Target, a lipocalin-like domain-containing protein from Fulvivirga: MKALRYIIAICTITSLMAIMGCDSGGEEAQPNPAVQQVALLVNEGKPWVAQSETSVLKDGFDVSDQFEGFNVTFSEGTFKTENAISSAWPAEGNWQLSGQDINTILRGDGVAMKTRIIGNTLTLTFTAGGPSGGRINSVEGEYQFELISQ

Starting design, a 78-residue minibinder: SEELMILFLQKSMLEMLRSMFVMRNNELQKEAKRKQEQGENSSEEAKEANKKERKFLADLERIVDKMIAFVEEQIAAQ

Predicted structure:
């Protein structure tokens, strides 16, 4: 019986060592940059809203009027948009932080978005709308969305 | 089944239509950018018409996206 208890204890310790980060609600006691970044993006469930001018660039060209009323709301692992265009955003989808860079979101549709959060401003930069399955008549664009927390 | 095959065909045709709107929007954007970079003196009416058409194409893309979502729901119900 003692040997079995030691085996169970060793396996428990090994499993804890294999945990890749936070497994508790003690974020302040164990600050994890990835957990902090997720919290910033989730933004207490508040949407990130496009403004009426210069908020949205496509290949450096102001296309904000095509995204009038756009917003995105992040939850853990999911997002929802309003007034999106599918060439840039799905209506909803999955997301996760990049394992290589916590300032990059990987969308479930395969788009990587660079993020920058300064105060109540979120800037997203990504390339979308390119070929899917090798179709050449699909058009790729580099987008920058500058969004304000509401 | 034949019903499922028809639904996939409808989805493919809608995706092609969306691609046409996206391509036209991009052509108009490239034209506007080229004129701006070359310093061409386009009338304000021509600039506004281009901008209005690109917005209209974006609105059409949104409509097609809703149609695709509906067809996808029908496929999932099979």
């Amino acid at each position: 019986m003692k040997a079995l208890r030691y085996i169970i204890a060793i396996c428990t310790i090994t499993s804890l060592m294999a945990i890749m980060g936070c497994d508790s609600g003690g974020e302040e006691a164990q600050p994890n940059p990835a957990v902090q970044q997720v919290a910033l993006l989730v933004n207490e469930g508040k949407p990130w809203v496009a403004q009426s001018e210069t908020s949205v660039l496509k290949d450096g060209f102001d296309v904000s009027d095509q995204f009038e009323g756009f917003n995105v709301t992040f939850s853990e692992g999911t997002f929802k948009t309003e007034n999106a265009i599918s060439s840039a955003w799905p209506a909803e989808g999955n997301w996760q932080l990049s394992g290589q860079d916590i300032n990059t979101i990987l969308r479930g549709d395969g788009v990587a978005m660079k993020t920058r959060i300064i105060g109540n401003t979120l800037t997203l930069t990504f390339t979308a709308g390119g070929p899917s399955g090798g179709r050449i008549n699909s058009v790729e664009g580099e987008y920058q969305f500058e969004l304000i927390s509401q | 089944s034949e019903e499922l095959m028809i639904l996939f065909l409808q989805k493919s045709m809608l995706e092609m239509l969306r691609s046409m709107f996206v391509m036209r929007n991009n052509e108009l954007q490239k034209e506007a950018k080229r004129k701006q970079e070359q310093g061409e003196n386009s009338s304000e009416e021509a600039k506004e018409a281009n901008k209005k058409e690109r917005k209209f194409l974006a609105d059409l893309e949104r409509i097609v996206d809703k149609m695709i979502a509906f067809v996808e729901e029908q496929i999932a119900a099979q």

The site includes target Lys58 to Glu68, a loop from Asn83 to Ser87, and the region around Val139. The binder lays two helices across it. All structures and outcomes here are computed rather than measured, so real binding may differ.

## Design 1

Problem: Binder Gln29, in helix 1, rests against target Lys58 and Phe61 and hydrogen-bonds to the Lys58 backbone. Is p.Gln29His predicted to enhance binding?

Solution: Yes, greatly, and it becomes the running best. His29 keeps the packing but hydrogen-bonds to target Asp59. The pose shifts, bringing binder Gln36 onto target Phe61 and loosening binder Met23. A ring that both packs and hydrogen-bonds probably suits this mixed surface.

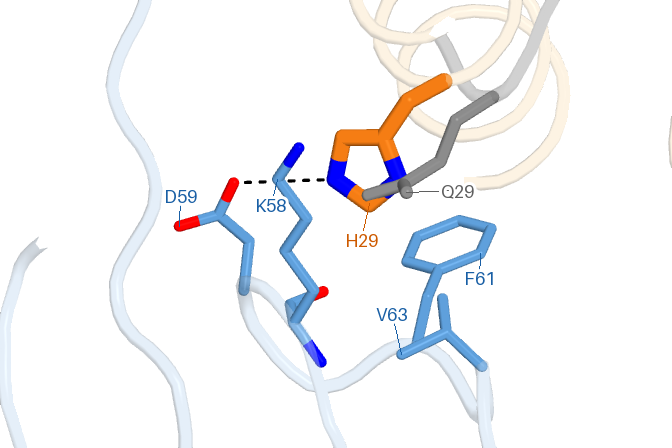
Mutation p.Gln29His (old side chain gray, new orange) with target Lys58, Asp59 and Phe61 (blue). Here and below, any dashes link polar atoms that lie close in one sampled model; the discussion ignores those that don't recur across predictions.

## Design 2

Problem: Binder Asn26, in helix 1, hydrogen-bonds to target Lys58 and touches Val139. Would p.Asn26Asp bind any differently from the running best?

Solution: No, predicted binding is essentially the same, and the mutation is set aside. Asp26 keeps only the contact with target Val139, suggesting that the hydrogen bond is dispensable.

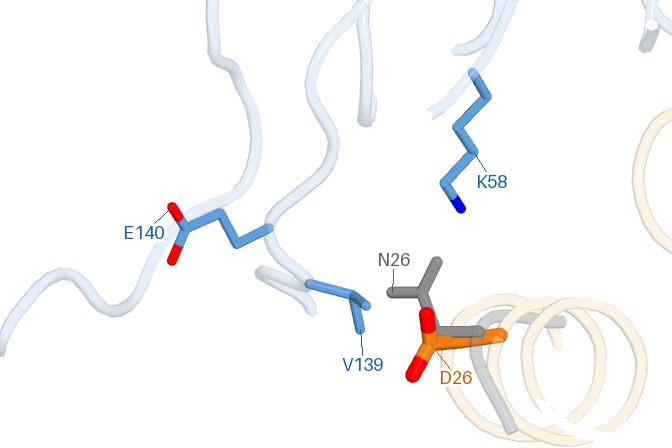
Mutation p.Asn26Asp with target Lys58 and Val139.

## Design 3

Problem: Binder Asn25, in helix 1, hydrogen-bonds to target Gln66. Briefly, what does p.Asn25Gln do to binding?

Solution: It severely impairs predicted binding, leaving no reliable pose. The amide is retained, so the extra methylene may push it past its partner.

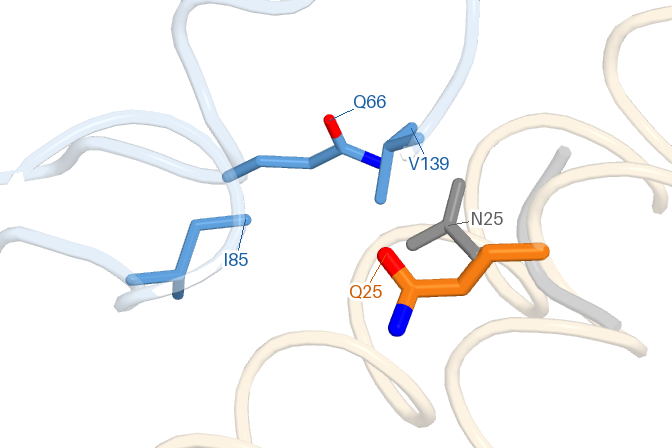
Mutation p.Asn25Gln with target Gln66, Ile85 and Val139.

## Design 4

Problem: Binder Glu61, in helix 2, lies against target Ile85 and hydrogen-bonds to Ser87. Would p.Glu61Arg be expected to raise or lower binding?

Solution: Lower it sharply, most likely; the binder cannot be placed with confidence. Arginine is longer and donates hydrogen bonds where this loop seems to need an acceptor.

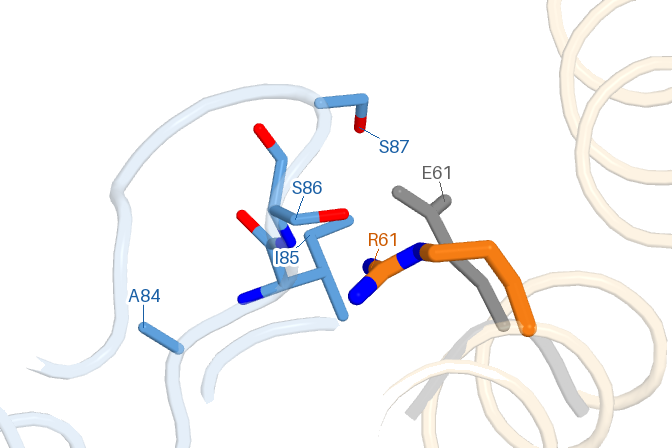
Mutation p.Glu61Arg, overlaid on the earlier pose, with target Ala84 to Ser87.

## Design 5

Problem: In helix 1, binder Arg18 hydrogen-bonds to target Ser86, and Ser19 touches target Ile136. In helix 2, Arg54 grazes target Val63 and Gln66, while Arg62 hydrogen-bonds to the backbone of target Gln66, Asn83 and Ala84. Say whether p.Arg18Tyr + p.Ser19Lys + p.Arg54His + p.Arg62Phe raises binding.

Solution: It doesn't; predicted binding falls steeply, with no dependable pose. Phenylalanine cannot make Arg62's hydrogen bonds, a plausible cause, although no mutation is isolated.

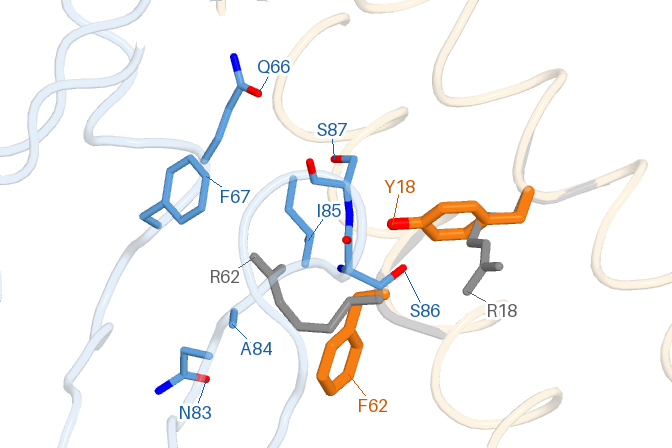
Mutations p.Arg62Phe + p.Arg18Tyr, overlaid on the earlier pose, with target Gln66, Asn83 and Ser86.

## Design 6

Problem: Binder Ala58, in helix 2, sits against target Gln66. What is the expected affinity change for p.Ala58Thr?

Solution: A large decrease, with no convincing complex. There is probably too little room for a branched side chain.

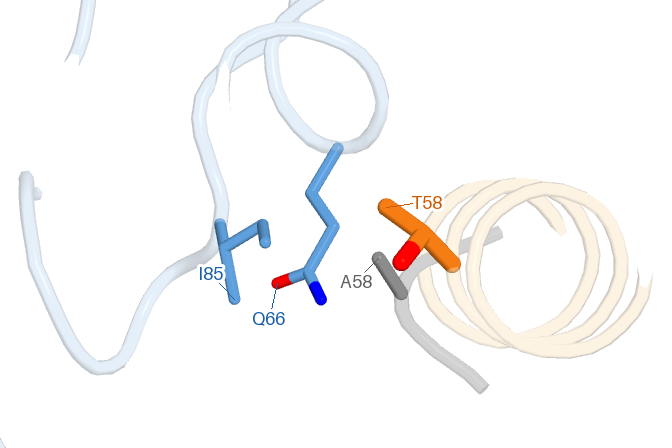
Mutation p.Ala58Thr with target Gln66 and Ile85.

## Design 7

Problem: Binder Asp65, in helix 2, hydrogen-bonds to the backbone and side chain of target Ser86. Does p.Asp65Glu enhance binding?

Solution: No, predicted binding is about the same, so aspartate stays. Glu65 keeps those bonds and also touches target Ile85, suggesting that either length of acid fits.

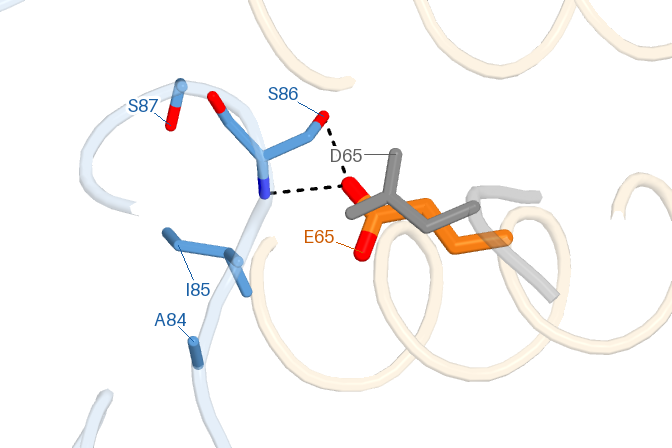
Mutation p.Asp65Glu with target Ile85 and Ser86.

## Design 8

Problem: In helix 1, binder Ser19 touches target Ile136, Asn26 contacts target Lys58 and Val139, and Gln36 meets target Phe61. Binder Phe56, in helix 2, has no lasting contact. Would p.Ser19Gly + p.Asn26Asp + p.Gln36Ser + p.Phe56Leu bind any differently?

Solution: Yes, more strongly in the prediction, and all four mutations enter the running best. Gly19 and Ser36 only brush the target, Asp26 keeps target Val139, and Leu56 makes no steady contact. Target Arg135 now forms a salt bridge with binder Glu15 but also meets the like-charged binder Arg18. The bridge may help, though no single mutation can be credited; p.Asn26Asp alone is neutral.

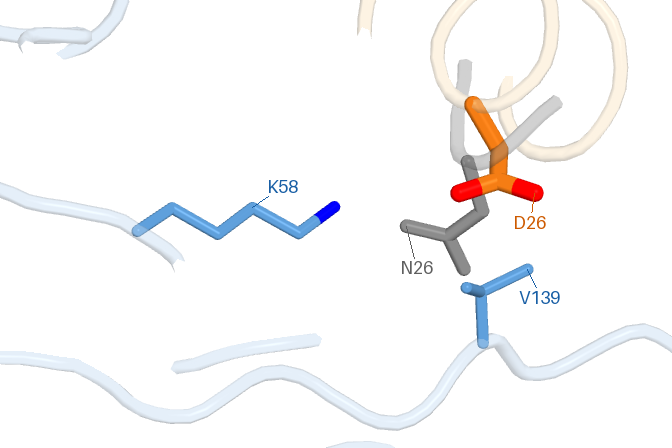
Mutation p.Asn26Asp with target Lys58 and Val139.

## Design 9

Problem: Binder Arg18 contacts target Arg135 and Ile136, and Val22, a turn along helix 1, touches target Val139. In helix 2, Lys55 forms a salt bridge with target Glu68, and Ala58 meets target Gln66 and Ile85. Briefly, how does p.Arg18Lys + p.Val22Tyr + p.Lys55Gly + p.Ala58Arg affect binding?

Solution: It badly impairs predicted binding, and no trustworthy pose emerges. Crowding at binder positions 22 and 58, the missing salt bridge or a helix loosened by glycine could each contribute.

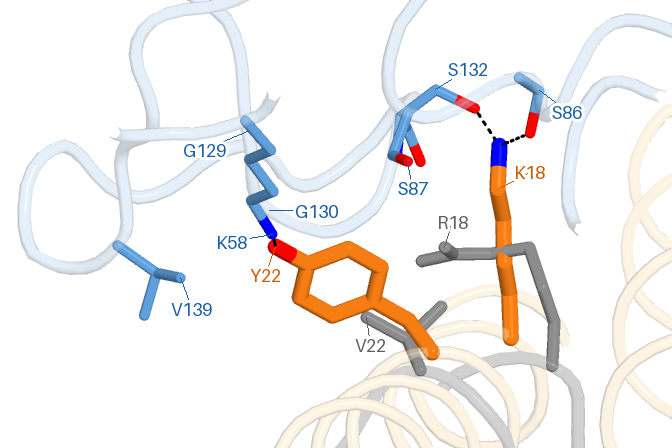
Mutations p.Val22Tyr + p.Arg18Lys with target Ser86, Ser87 and Val139.

## Design 10

Problem: Binder Met23, in helix 1, skims target Asn137 and Val139. Binder Glu61 hydrogen-bonds to target Ser86, and Arg62 holds the target backbone. Would p.Met23Ile + p.Glu61Leu + p.Arg62Gln be expected to raise or lower binding?

Solution: Lower it greatly, with the binder's placement left uncertain. Leucine's side chain cannot hydrogen-bond and glutamine lacks arginine's reach, so the hold on the target loop probably suffers.

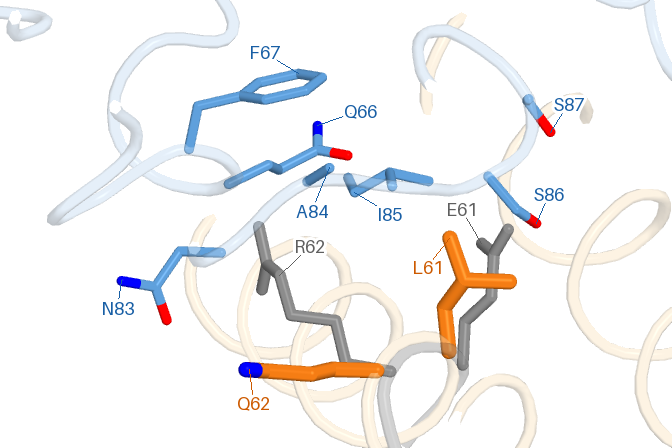
Mutations p.Arg62Gln + p.Glu61Leu, overlaid on the earlier pose, with target Gln66 and Asn83 to Ser87.

## Design 11

Problem: Binder Arg18 lies against target Arg135 and hydrogen-bonds to the Ile136 backbone. Say whether p.Arg18Phe raises binding.

Solution: It doesn't; predicted binding is flat, and arginine stays. The binder adopts a different pose, with Phe18 against target Arg116 and Thr123. These contacts don't explain the tie.

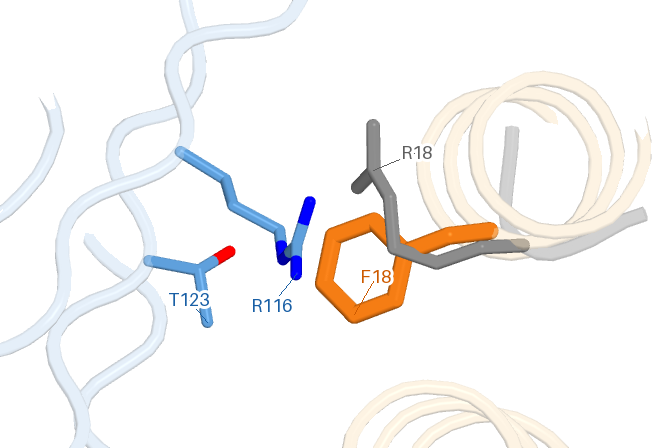
Mutation p.Arg18Phe, with the old binder overlaid on the new pose, beside target Arg116 and Thr123.

## Design 12

Problem: Binder Arg18, Val22 and Ser36 touch target Arg135, Val139 and (faintly) Phe61, respectively. Binder Asp65 bonds to target Ser86 and Arg135. What is the expected affinity change for p.Arg18Trp + p.Val22Thr + p.Ser36Tyr + p.Asp65Thr?

Solution: None to speak of, so the running best stands. Trp18 and Thr65 hydrogen-bond to target Ser86, and Tyr36 leans on target Phe61, while Thr22 hardly reaches target Val139. Gains and losses may cancel.

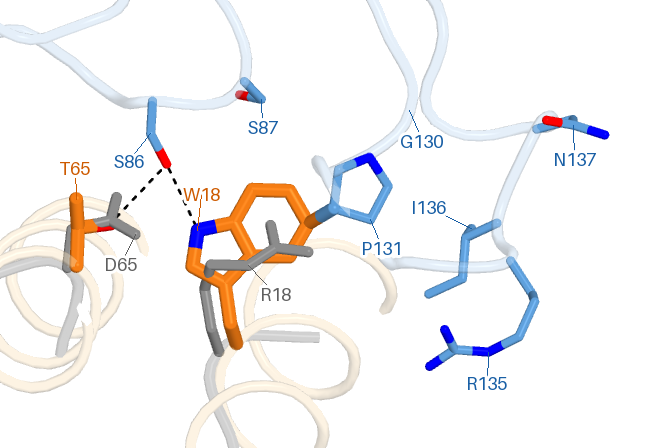
Mutations p.Arg18Trp + p.Asp65Thr with target Ser86, Pro131 and Arg135.

## Design 13

Problem: Binder Asp26 touches target Val139, Lys55 pairs with target Glu68, and Glu61 contacts target Ile85 and Ser86. Does p.Asp26Phe + p.Lys55Arg + p.Glu61Leu enhance binding?

Solution: No, it greatly reduces predicted binding and yields no credible pose. Losing Glu61 is a likely cause, given Design 4, but the other mutations may contribute.

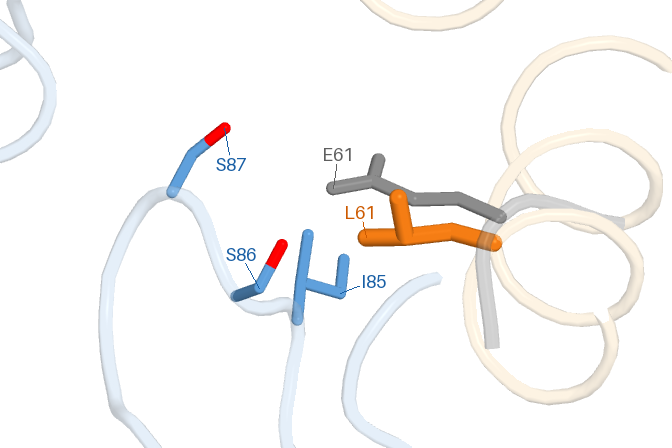
Mutation p.Glu61Leu, overlaid on the earlier pose, with target Ile85 to Ser87.

## Design 14

Problem: In helix 2, binder Lys51 forms a salt bridge with target Asp65, Ala58 meets target Gln66 and Ile85, and Arg62 bonds to the target backbone. Would p.Lys51Arg + p.Ala58Met + p.Arg62Phe bind any differently?

Solution: Yes, far more weakly as modelled, with no reliable placement. Bulk at binder position 58 and the loss of Arg62 both fit earlier results, but their effects cannot be separated.

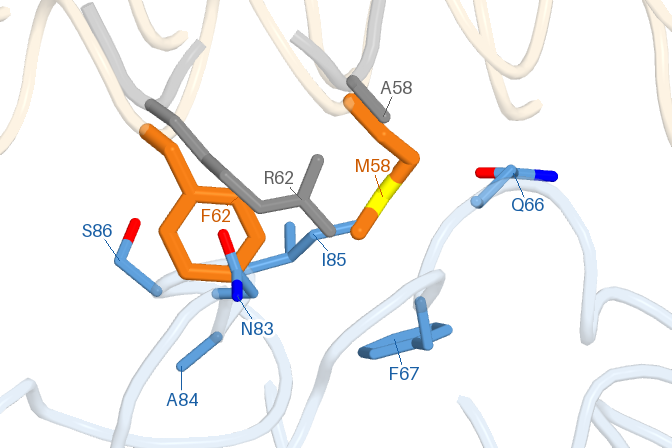
Mutations p.Arg62Phe + p.Ala58Met, overlaid on the earlier pose, with target Gln66, Asn83 and Ile85.

## Design 15

Problem: In helix 1, binder Val22 touches target Val139, while Met16 and Gln38 have no stable target partner. Briefly, what does p.Met16Glu + p.Val22Ile + p.Gln38Glu do to binding?

Solution: It improves predicted binding and becomes the running best. Ile22 reaches both target Pro131 and Val139, Glu16 grazes target Arg135, and Glu38 has no steady contact. Binder Glu61 gains hydrogen bonds to the backbone of target Ser86 and Ser87, while binder Glu15 and Arg18 leave target Arg135. Fuller hydrophobic packing and less repulsion may help, but the credit belongs to the set.

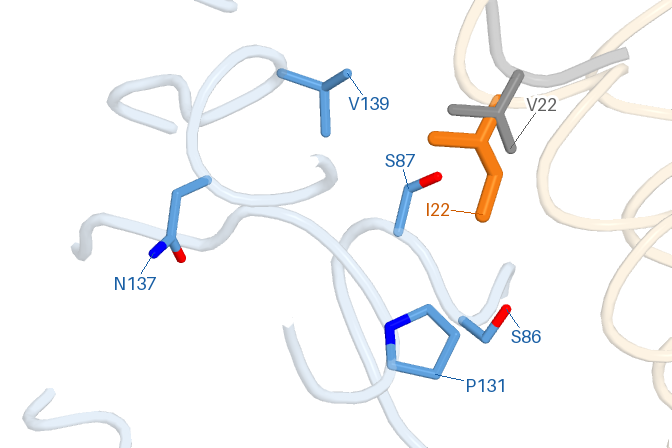
Mutation p.Val22Ile with target Pro131 and Val139.

## Design 16

Problem: Binder Leu17, in helix 1, makes no persistent target contact. Would p.Leu17Ile be expected to raise or lower binding?

Solution: Neither; binding is likely unchanged, and leucine stays. Binder Asp26 and His29 gain bonds to target Lys58, but Ile17 itself remains off the interface, which may be why the swap matters little.

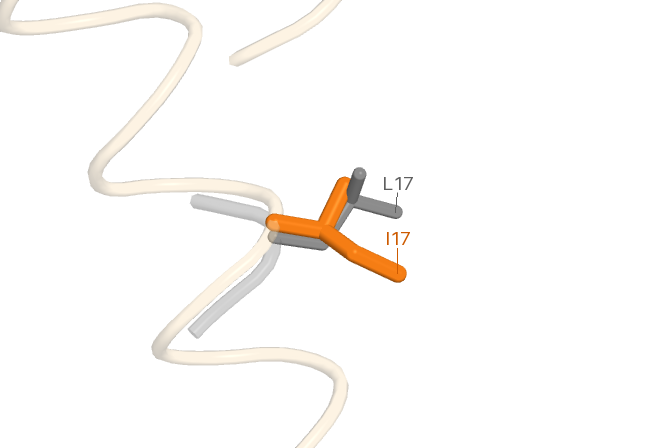
Mutation p.Leu17Ile, with no target residue near enough to draw.

## The final design

Design 15 is the overall best, with far better predicted binding than the start. It combines the mutations of Designs 1, 8 and 15.

Final sequence: SEELMILFLQKSMLEELRGMFIMRNDELHKEAKRKSEEGENSSEEAKEANKKERKLLADLERIVDKMIAFVEEQIAAQ

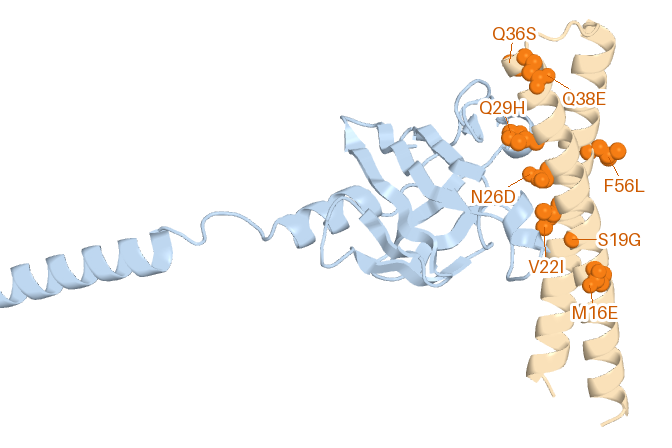
The final complex, with the target pale blue, the binder pale orange and the mutated side chains as orange spheres.

On binder helix 2, the predictions favor Glu61 to hydrogen-bond with target Ser86 and Ser87, a small Ala58 against target Gln66, and Arg62 to reach the target backbone, although Arg62 is never changed alone. Binder position 65 accepts aspartate, glutamate or, in combination, threonine, each bonding to target Ser86. Binder Lys51 and Lys55 face the acidic target Asp65 and Glu68.

On helix 1, they favor the short amide of Asn25 at target Gln66 and His29 beside target Lys58 and Asp59. A hydrophobic Ile22 against target Pro131 and Val139 also appears suitable, while binder positions 18 and 36 seem more tolerant. The predictions argue against lengthening binder Asn25, enlarging Ala58, or giving up the charged, hydrogen-bonding side chains of Glu61 and Arg62.